Engineer: How does a binder grip a surface where greasy helical patches are ringed by acidic side chains? The target is a carrier domain-containing protein, and the binder is a 90-residue helical minibinder.

Target: MSADPHADRILAEVAGMLAEIVGEELLIAAEITPDSGFDDDLALESIEFVALAGRLQERYGDRVDFIAFLADLEIEEIMAMTVGRLVEHIAACTRAEAVGGAGR

Starting design: MSAEEKRRFLRAILAEFLQPILDVGIYMEKNDVKDEEIREIGKKILEEKGQEAIEILEDELDDDEDDDDVDEEAEEYIEFLKYFIKRLFR

Here is the predicted structure of the unmutated complex.
Amino acid sequence: MSADPHADRILAEVAGMLAEIVGEELLIAAEITPDSGFDDDLALESIEFVALAGRLQERYGDRVDFIAFLADLEIEEIMAMTVGRLVEHIAACTRAEAVGGAGR
Amino acid sequence: MSAEEKRRFLRAILAEFLQPILDVGIYMEKNDVKDEEIREIGKKILEEKGQEAIEILEDELDDDEDDDDVDEEAEEYIEFLKYFIKRLFR
């Protein structure tokens, strides 16, 4: 159980995006957790990851630079990406600009 | 080219490939992420962009200017791109 409700909310949003992209049957069988690997556990095809990236860009792209995030990672980290690692980054970026307040 | 300059170059090539990923993703978002024709268009675009990136990186490896560590990093990027392209098509 996560002690960070902000990250929990982001996780739920990402899981919802995945449900729309791959279908409910996969999510029921796989059960999305922070430890779920996009490749190893969820077996996403590359095009499904691309679809997720598009949704993430539309939802969080004003606060998160996803290209910079991925380009600064080692290749092994990109290939072994977990849902939790992505959520943690989004949470950090969206929490950081909220440091001065939720509205600005 | 120094090792630092070459690493920056490799990151730039990766970033140039990541941008089409976002562009295709946004295209799919604006249409229908489950539509098979939309997915096929995206797959073709990304296969072409990935192969272009691979060719650039392979040309760098054929340049005998040097460096064992940078060559290994470029090979990792090539391996990733080939892996990504392979998984566009189950």

Analyst: It has to cover exposed hydrocarbon while accommodating the charges around it. All structures and outcomes here come from computation, not from experiment. Each mutant carries swaps in the binder and is compared with the working design, the best one so far.

Engineer: What does V24M+G25M do in the first helix?

Analyst: Predicted binding is much weaker, with no reliable placement of the binder. V24 normally rests on target V50, while G25 just grazes target V50 and G54. Where helices approach this closely, there may be no room for longer side chains.

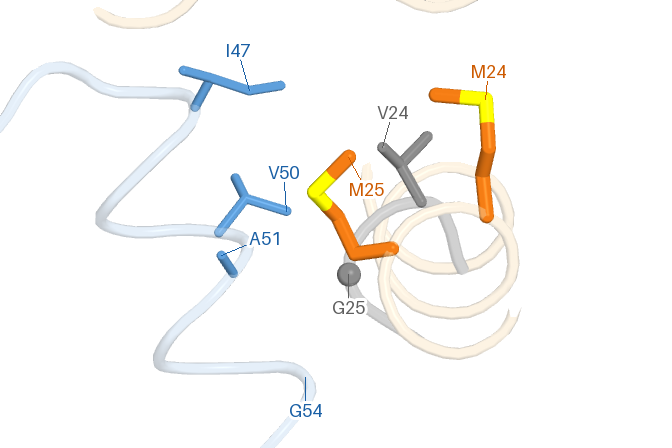
V24M and G25M by target I47, V50, A51 and G54, with old side chains gray, new ones orange and target residues blue. Here and below, any dashes link polar atoms that lie close in one sampled model; some don't hold up in repeat predictions, and the text doesn't count them.

Engineer: And G42K+F80R?

Analyst: That pair is predicted to destabilize the complex severely, leaving its arrangement uncertain. F80 covers target I75, I78 and M79, and G42 lies near target I47. Both swaps bring charge to nonpolar surface, probably at the cost of shedding water without a compensating partner.

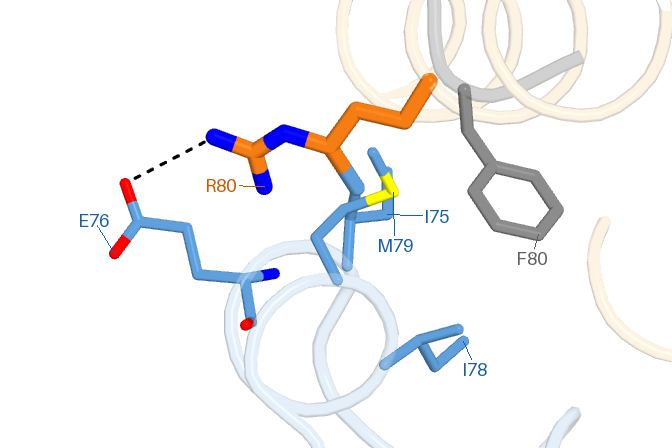
F80R with target I75, E76, I78 and M79.

Engineer: How does L18N+R87A fare?

Analyst: Predicted binding is far weaker, and no trustworthy complex emerges. L18 nestles among target I67, L70 and A71, a poor setting for polar asparagine. R87 forms a salt bridge with target D39 and a hydrogen bond to the backbone of target L44, which alanine cannot do. Either loss might matter.

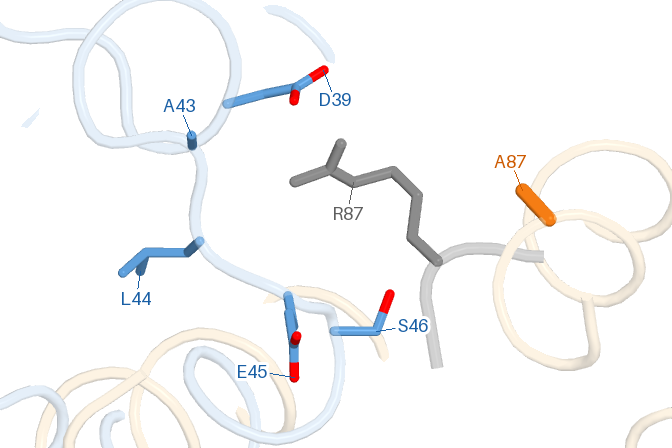
R87A, laid onto the earlier design's pose, with target D39, L44, E45 and S46.

Engineer: What about E76Y+R87M?

Analyst: They are predicted to destabilize the complex greatly. Tyrosine removes a charge near target E74 and reaches target I75, which sounds helpful. M87 leans on target S46 but loses the arginine's salt bridge and the hydrogen bonds at that position. The two effects cannot be separated.

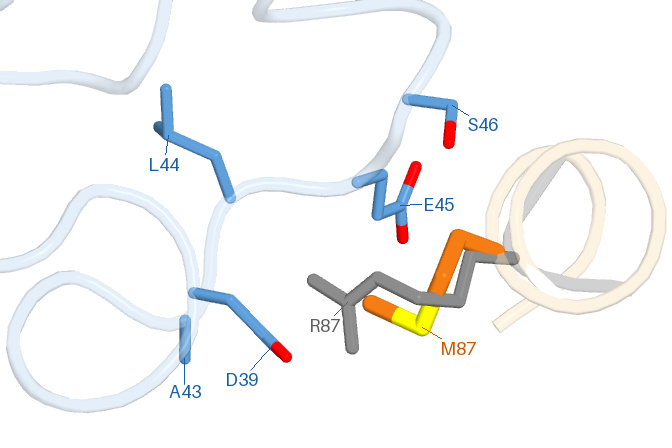
R87M with target D39, L44, E45 and S46.

Engineer: Take R7Q+R90N, near the ends of the chain.

Analyst: Much weaker binding is predicted, with no dependable binding mode. R90 pairs with target E45, while R7 has no consistent partner. Removing positive charge may hurt against an acidic target, but the contacts hardly explain so large a drop.

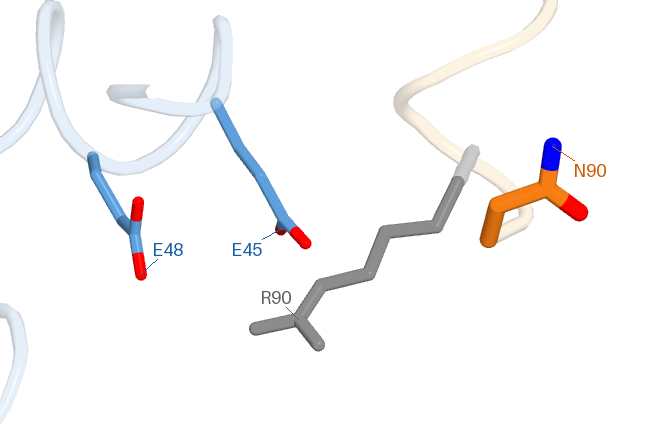
R90N with target E45 and E48.

Engineer: What happens with E29T+R39S?

Analyst: Predicted binding is essentially unchanged. T29 still touches target R55 but loses the glutamate's salt bridge. S39 gives up the arginine's bridge to target E48 and its hydrogen bond to the backbone of target I21, and only brushes target I47. Binder F84 also leaves target V50. Water probably competes well for these polar links, limiting their worth.

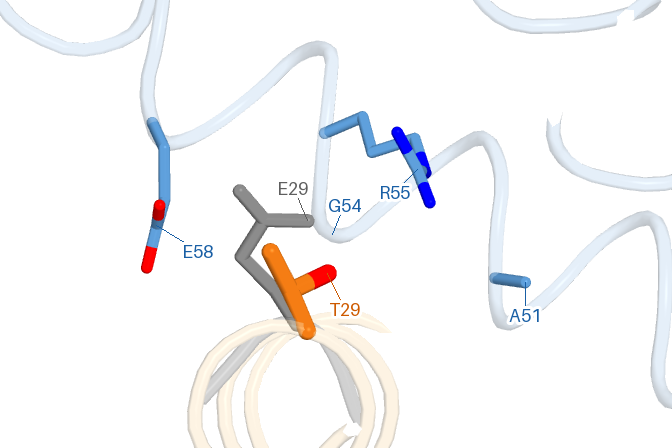
E29T with target A51, G54, R55 and E58.

Engineer: And Y77L+Y83W in the third helix?

Analyst: Predicted binding is stronger, and this becomes the working design. W83 trades the tyrosine's hydrogen bond to target D39 for packing against that residue, while staying on target M79. L77 draws back from target I75, and binder L14 gains contact with target A71. The broader ring may cover the surface better, though both swaps could contribute.

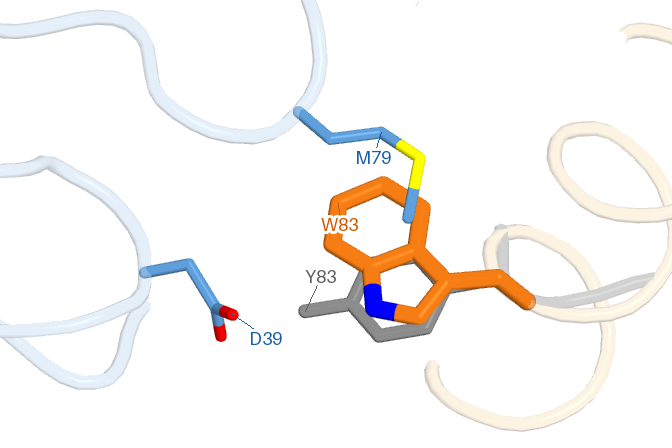
Y83W with target D39 and M79.

Engineer: On that background, what does G25L+R87N do?

Analyst: It is predicted to destabilize the complex sharply, and the binder has no convincing position. Asparagine is too short to reproduce R87's reach to target D39. Leucine adds bulk where G25 faces target V50 and G54. Both mutants that enlarge this glycine fare badly, suggesting crowding, although each includes another swap.

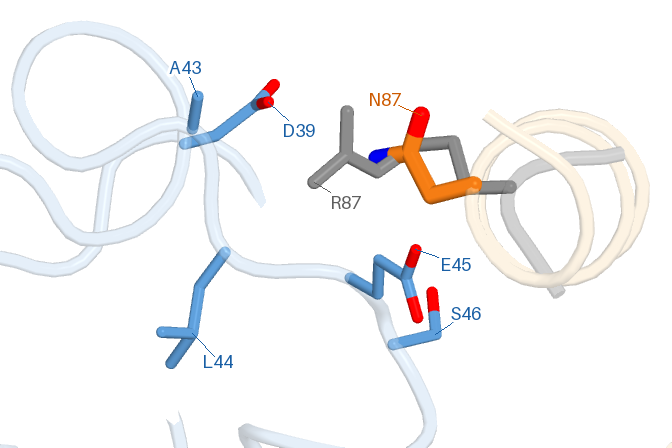
R87N with target D39, L44, E45 and S46.

Engineer: How about I21W+I26K?

Analyst: Predicted binding is far weaker. W21 keeps target V50 and adds target F49 and L70, but K26 loses the isoleucine's firm contact with target Q57. Binder V33 also leaves target A51, and binder R39 leaves target I47. The large ring may wedge the surfaces apart, so added contacts need not mean a better fit.

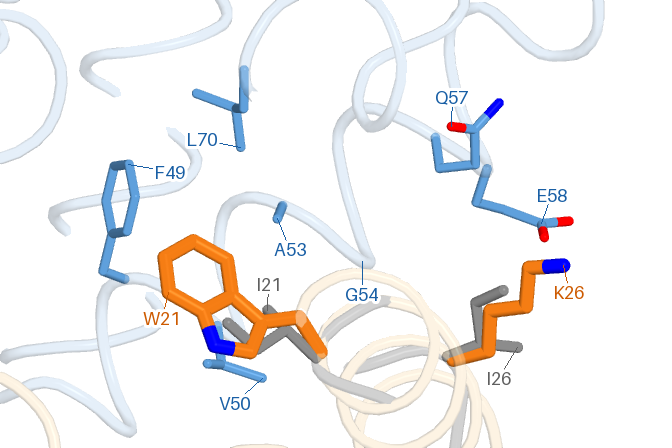
I21W and I26K with target F49, V50, G54, Q57 and L70.

Engineer: What is the prediction for E76M+F84Y?

Analyst: A large destabilization of the complex. M76 replaces a repulsion from the target's own E76 with packing against that residue and target I75. Y84 keeps its backbone hydrogen bond to target S46 but loses target V50. Binder L18, Q19 and M28 shed contacts too, outweighing, it seems, new ones to target D39. The hydroxyl may fit poorly, but it is not tested alone.

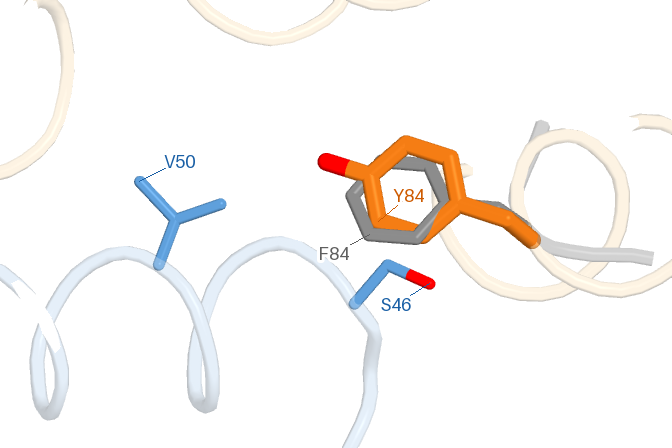
F84Y with target S46 and V50.

Engineer: What follows from I26V+R87G?

Analyst: Predicted binding stays about level. V26 holds target Q57 and also touches target E58. G87 loses the links to target D39 and L44, yet retains the hydrogen bond between its backbone and that of target S46. So the arginine side chain looks dispensable, and its loss alone is unlikely to explain the earlier drops.

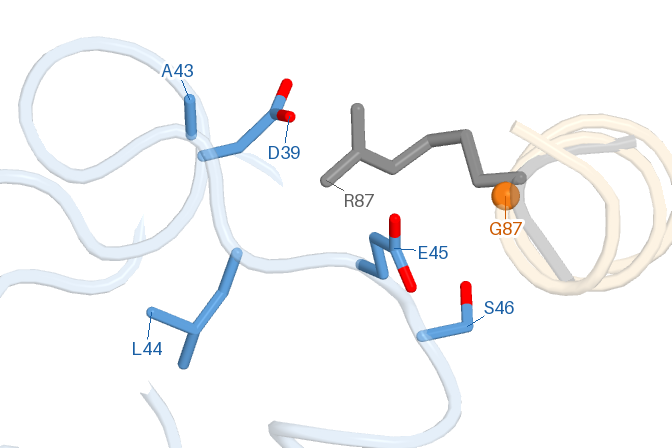
R87G with target D39, L44, E45 and S46.

Engineer: And I26V+L77Y, which restores the tyrosine?

Analyst: There is no appreciable change in predicted binding. Valine again takes over the contact with target Q57, and Y77 returns to target I75, while binder V33 loses target I21. This suggests that W83 supplies more of the earlier gain than L77 does. The working design keeps I26 and L77.

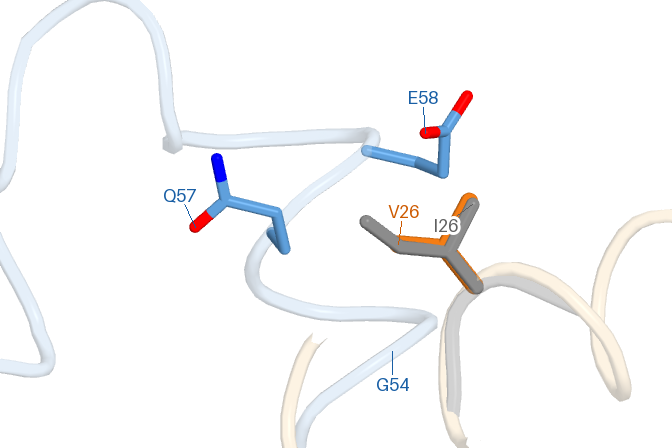
I26V with target G54, Q57 and E58.

Engineer: Where does I21L+L88Q land?

Analyst: Predicted binding is weaker. L21 still meets target V50, but Q88 only skims target S46 and I47, where the leucine sits snugly. Binder V33, R39 and L46 lose nonpolar contacts, while I26 and R87 gain contacts with acidic target residues. An amide probably covers target I47 poorly, though the altered branching at 21 may also count.

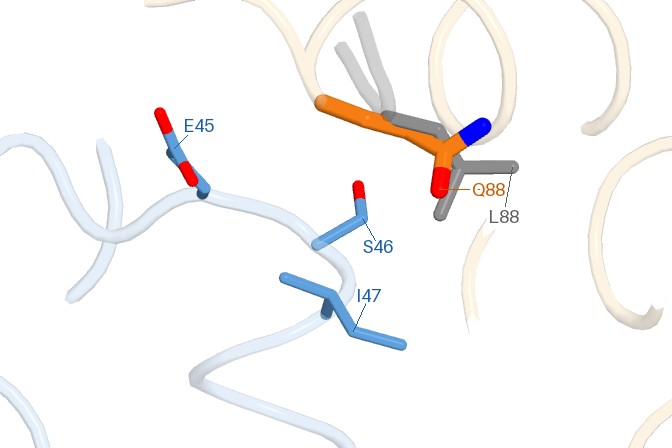
L88Q with target E45, S46 and I47.

Engineer: What does R11Y+E29A change?

Analyst: Predicted binding is about the same. In the working design, R11 forms a salt bridge with target D72; tyrosine substitutes a hydrogen bond and also touches target A71. A29 gives up target R55 and rests against target E58. Once again, peripheral salt bridges appear replaceable.

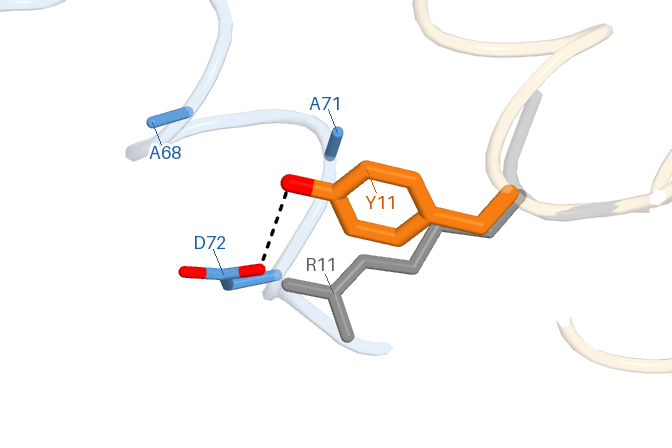
R11Y with target A68, A71 and D72.

Engineer: How does I21M+K30R do?

Analyst: It is predicted to stabilize the complex, so both swaps enter the working design. M21 stays on target V50, and R30 makes a salt bridge with target E58, which the lysine scarcely reaches. Binder K34 and R87 also settle against target E20 and D39, respectively. Flexible, unbranched methionine may fit better than isoleucine, and arginine's broad charged tip suits a carboxylate, but neither can claim sole credit.

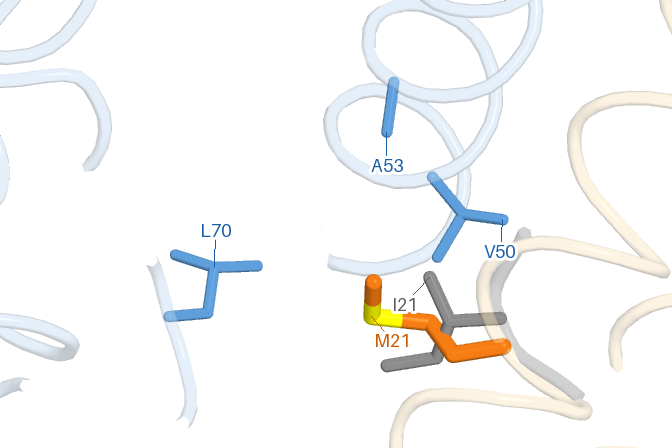
I21M with target V50, A53 and L70.

Engineer: What about K43R+R87G?

Analyst: Predicted binding holds steady. R43 keeps the lysine's contact with target I47 and adds a salt bridge to target E45. G87 again loses the side-chain interactions but preserves the backbone bond to target S46. The gain and loss may cancel, or both may be small.

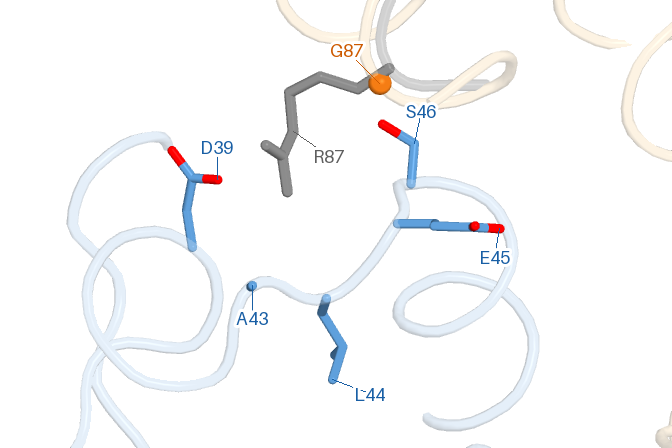
R87G with target D39, L44, E45 and S46.

Engineer: And R39F+L46K in the second helix?

Analyst: Those swaps are predicted to destabilize the complex heavily, and its geometry becomes unreliable. R39 lies against target I47 and hydrogen-bonds to the backbone of target I21, while L46 contacts target V50. Since serine is tolerated at 39, a charge against target V50 is the likelier cause, although phenylalanine's bulk could also interfere.

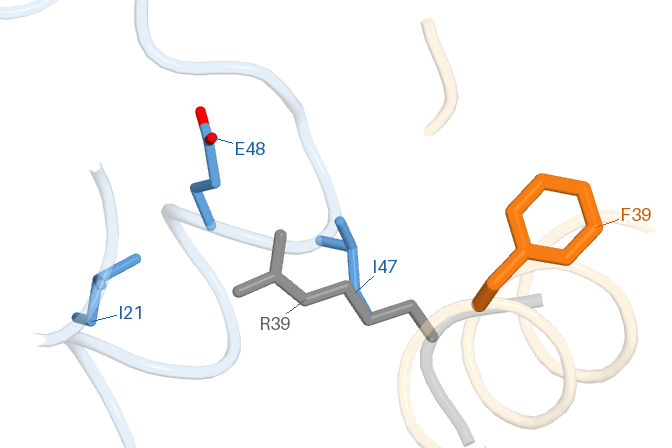
R39F with target I21, I47 and E48.

Engineer: What comes of L14F+L22M?

Analyst: Predicted binding shows no real change. F14 extends from target A71 to I75 and I78, and M22 preserves the leucine's contacts with target A53, Q57 and I67. Meanwhile, binder Q19 leaves target I67, and binder I26 shifts from target Q57 to E58. Both sites seem to accept another hydrophobic residue without a net benefit.

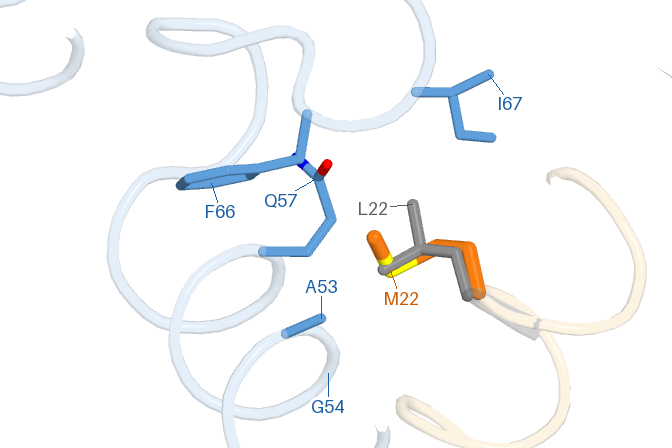
L22M with target A53, G54, Q57, F66 and I67.

Engineer: Which design is best overall?

Analyst: The one carrying I21M+K30R+Y77L+Y83W. Its predicted binding is much stronger than that of the starting design, and its interface is modelled with confidence.

Final design: MSAEEKRRFLRAILAEFLQPMLDVGIYMERNDVKDEEIREIGKKILEEKGQEAIEILEDELDDDEDDDDVDEEAEELIEFLKWFIKRLFR

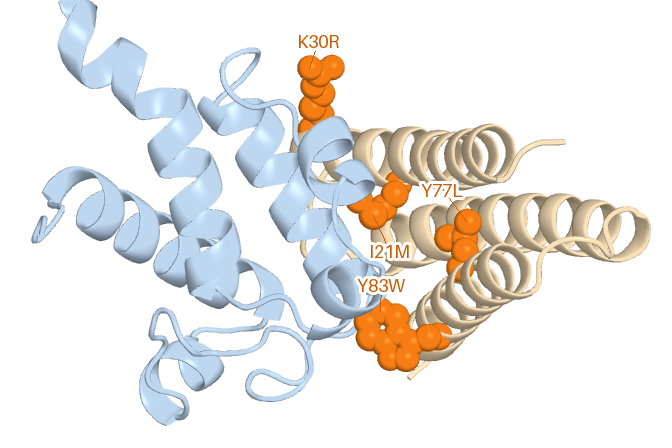
The whole final complex, with the target pale blue, the binder pale orange and side chains that differ from the start as orange spheres.

Engineer: So what does this target want from a binder?

Analyst: The predictions favor continuous hydrophobic cover, though paired swaps make each positional preference an inference. Binder M21, V24, M28, L46 and F84 gather around target V50, and L88 covers target I47. Binder L18 and L22 hold the patch around target I67, while F80 and W83 cover the one around target M79. That suggests aliphatic side chains on the first helix, with a flexible one at 21, and aromatic rings at 80, 83 and 84.

At the rim, the predictions favor keeping the backbone hydrogen bonds to target S46, and arginine at binder position 30 facing target E58. Several other salt bridges seem optional, including those from binder positions 11, 29, 39 and 87. The changes to avoid are enlarging binder G25, putting a bulky ring at 21, and placing charged or polar groups at 18, 46, 80, 84 or 88, where the target presents hydrocarbon.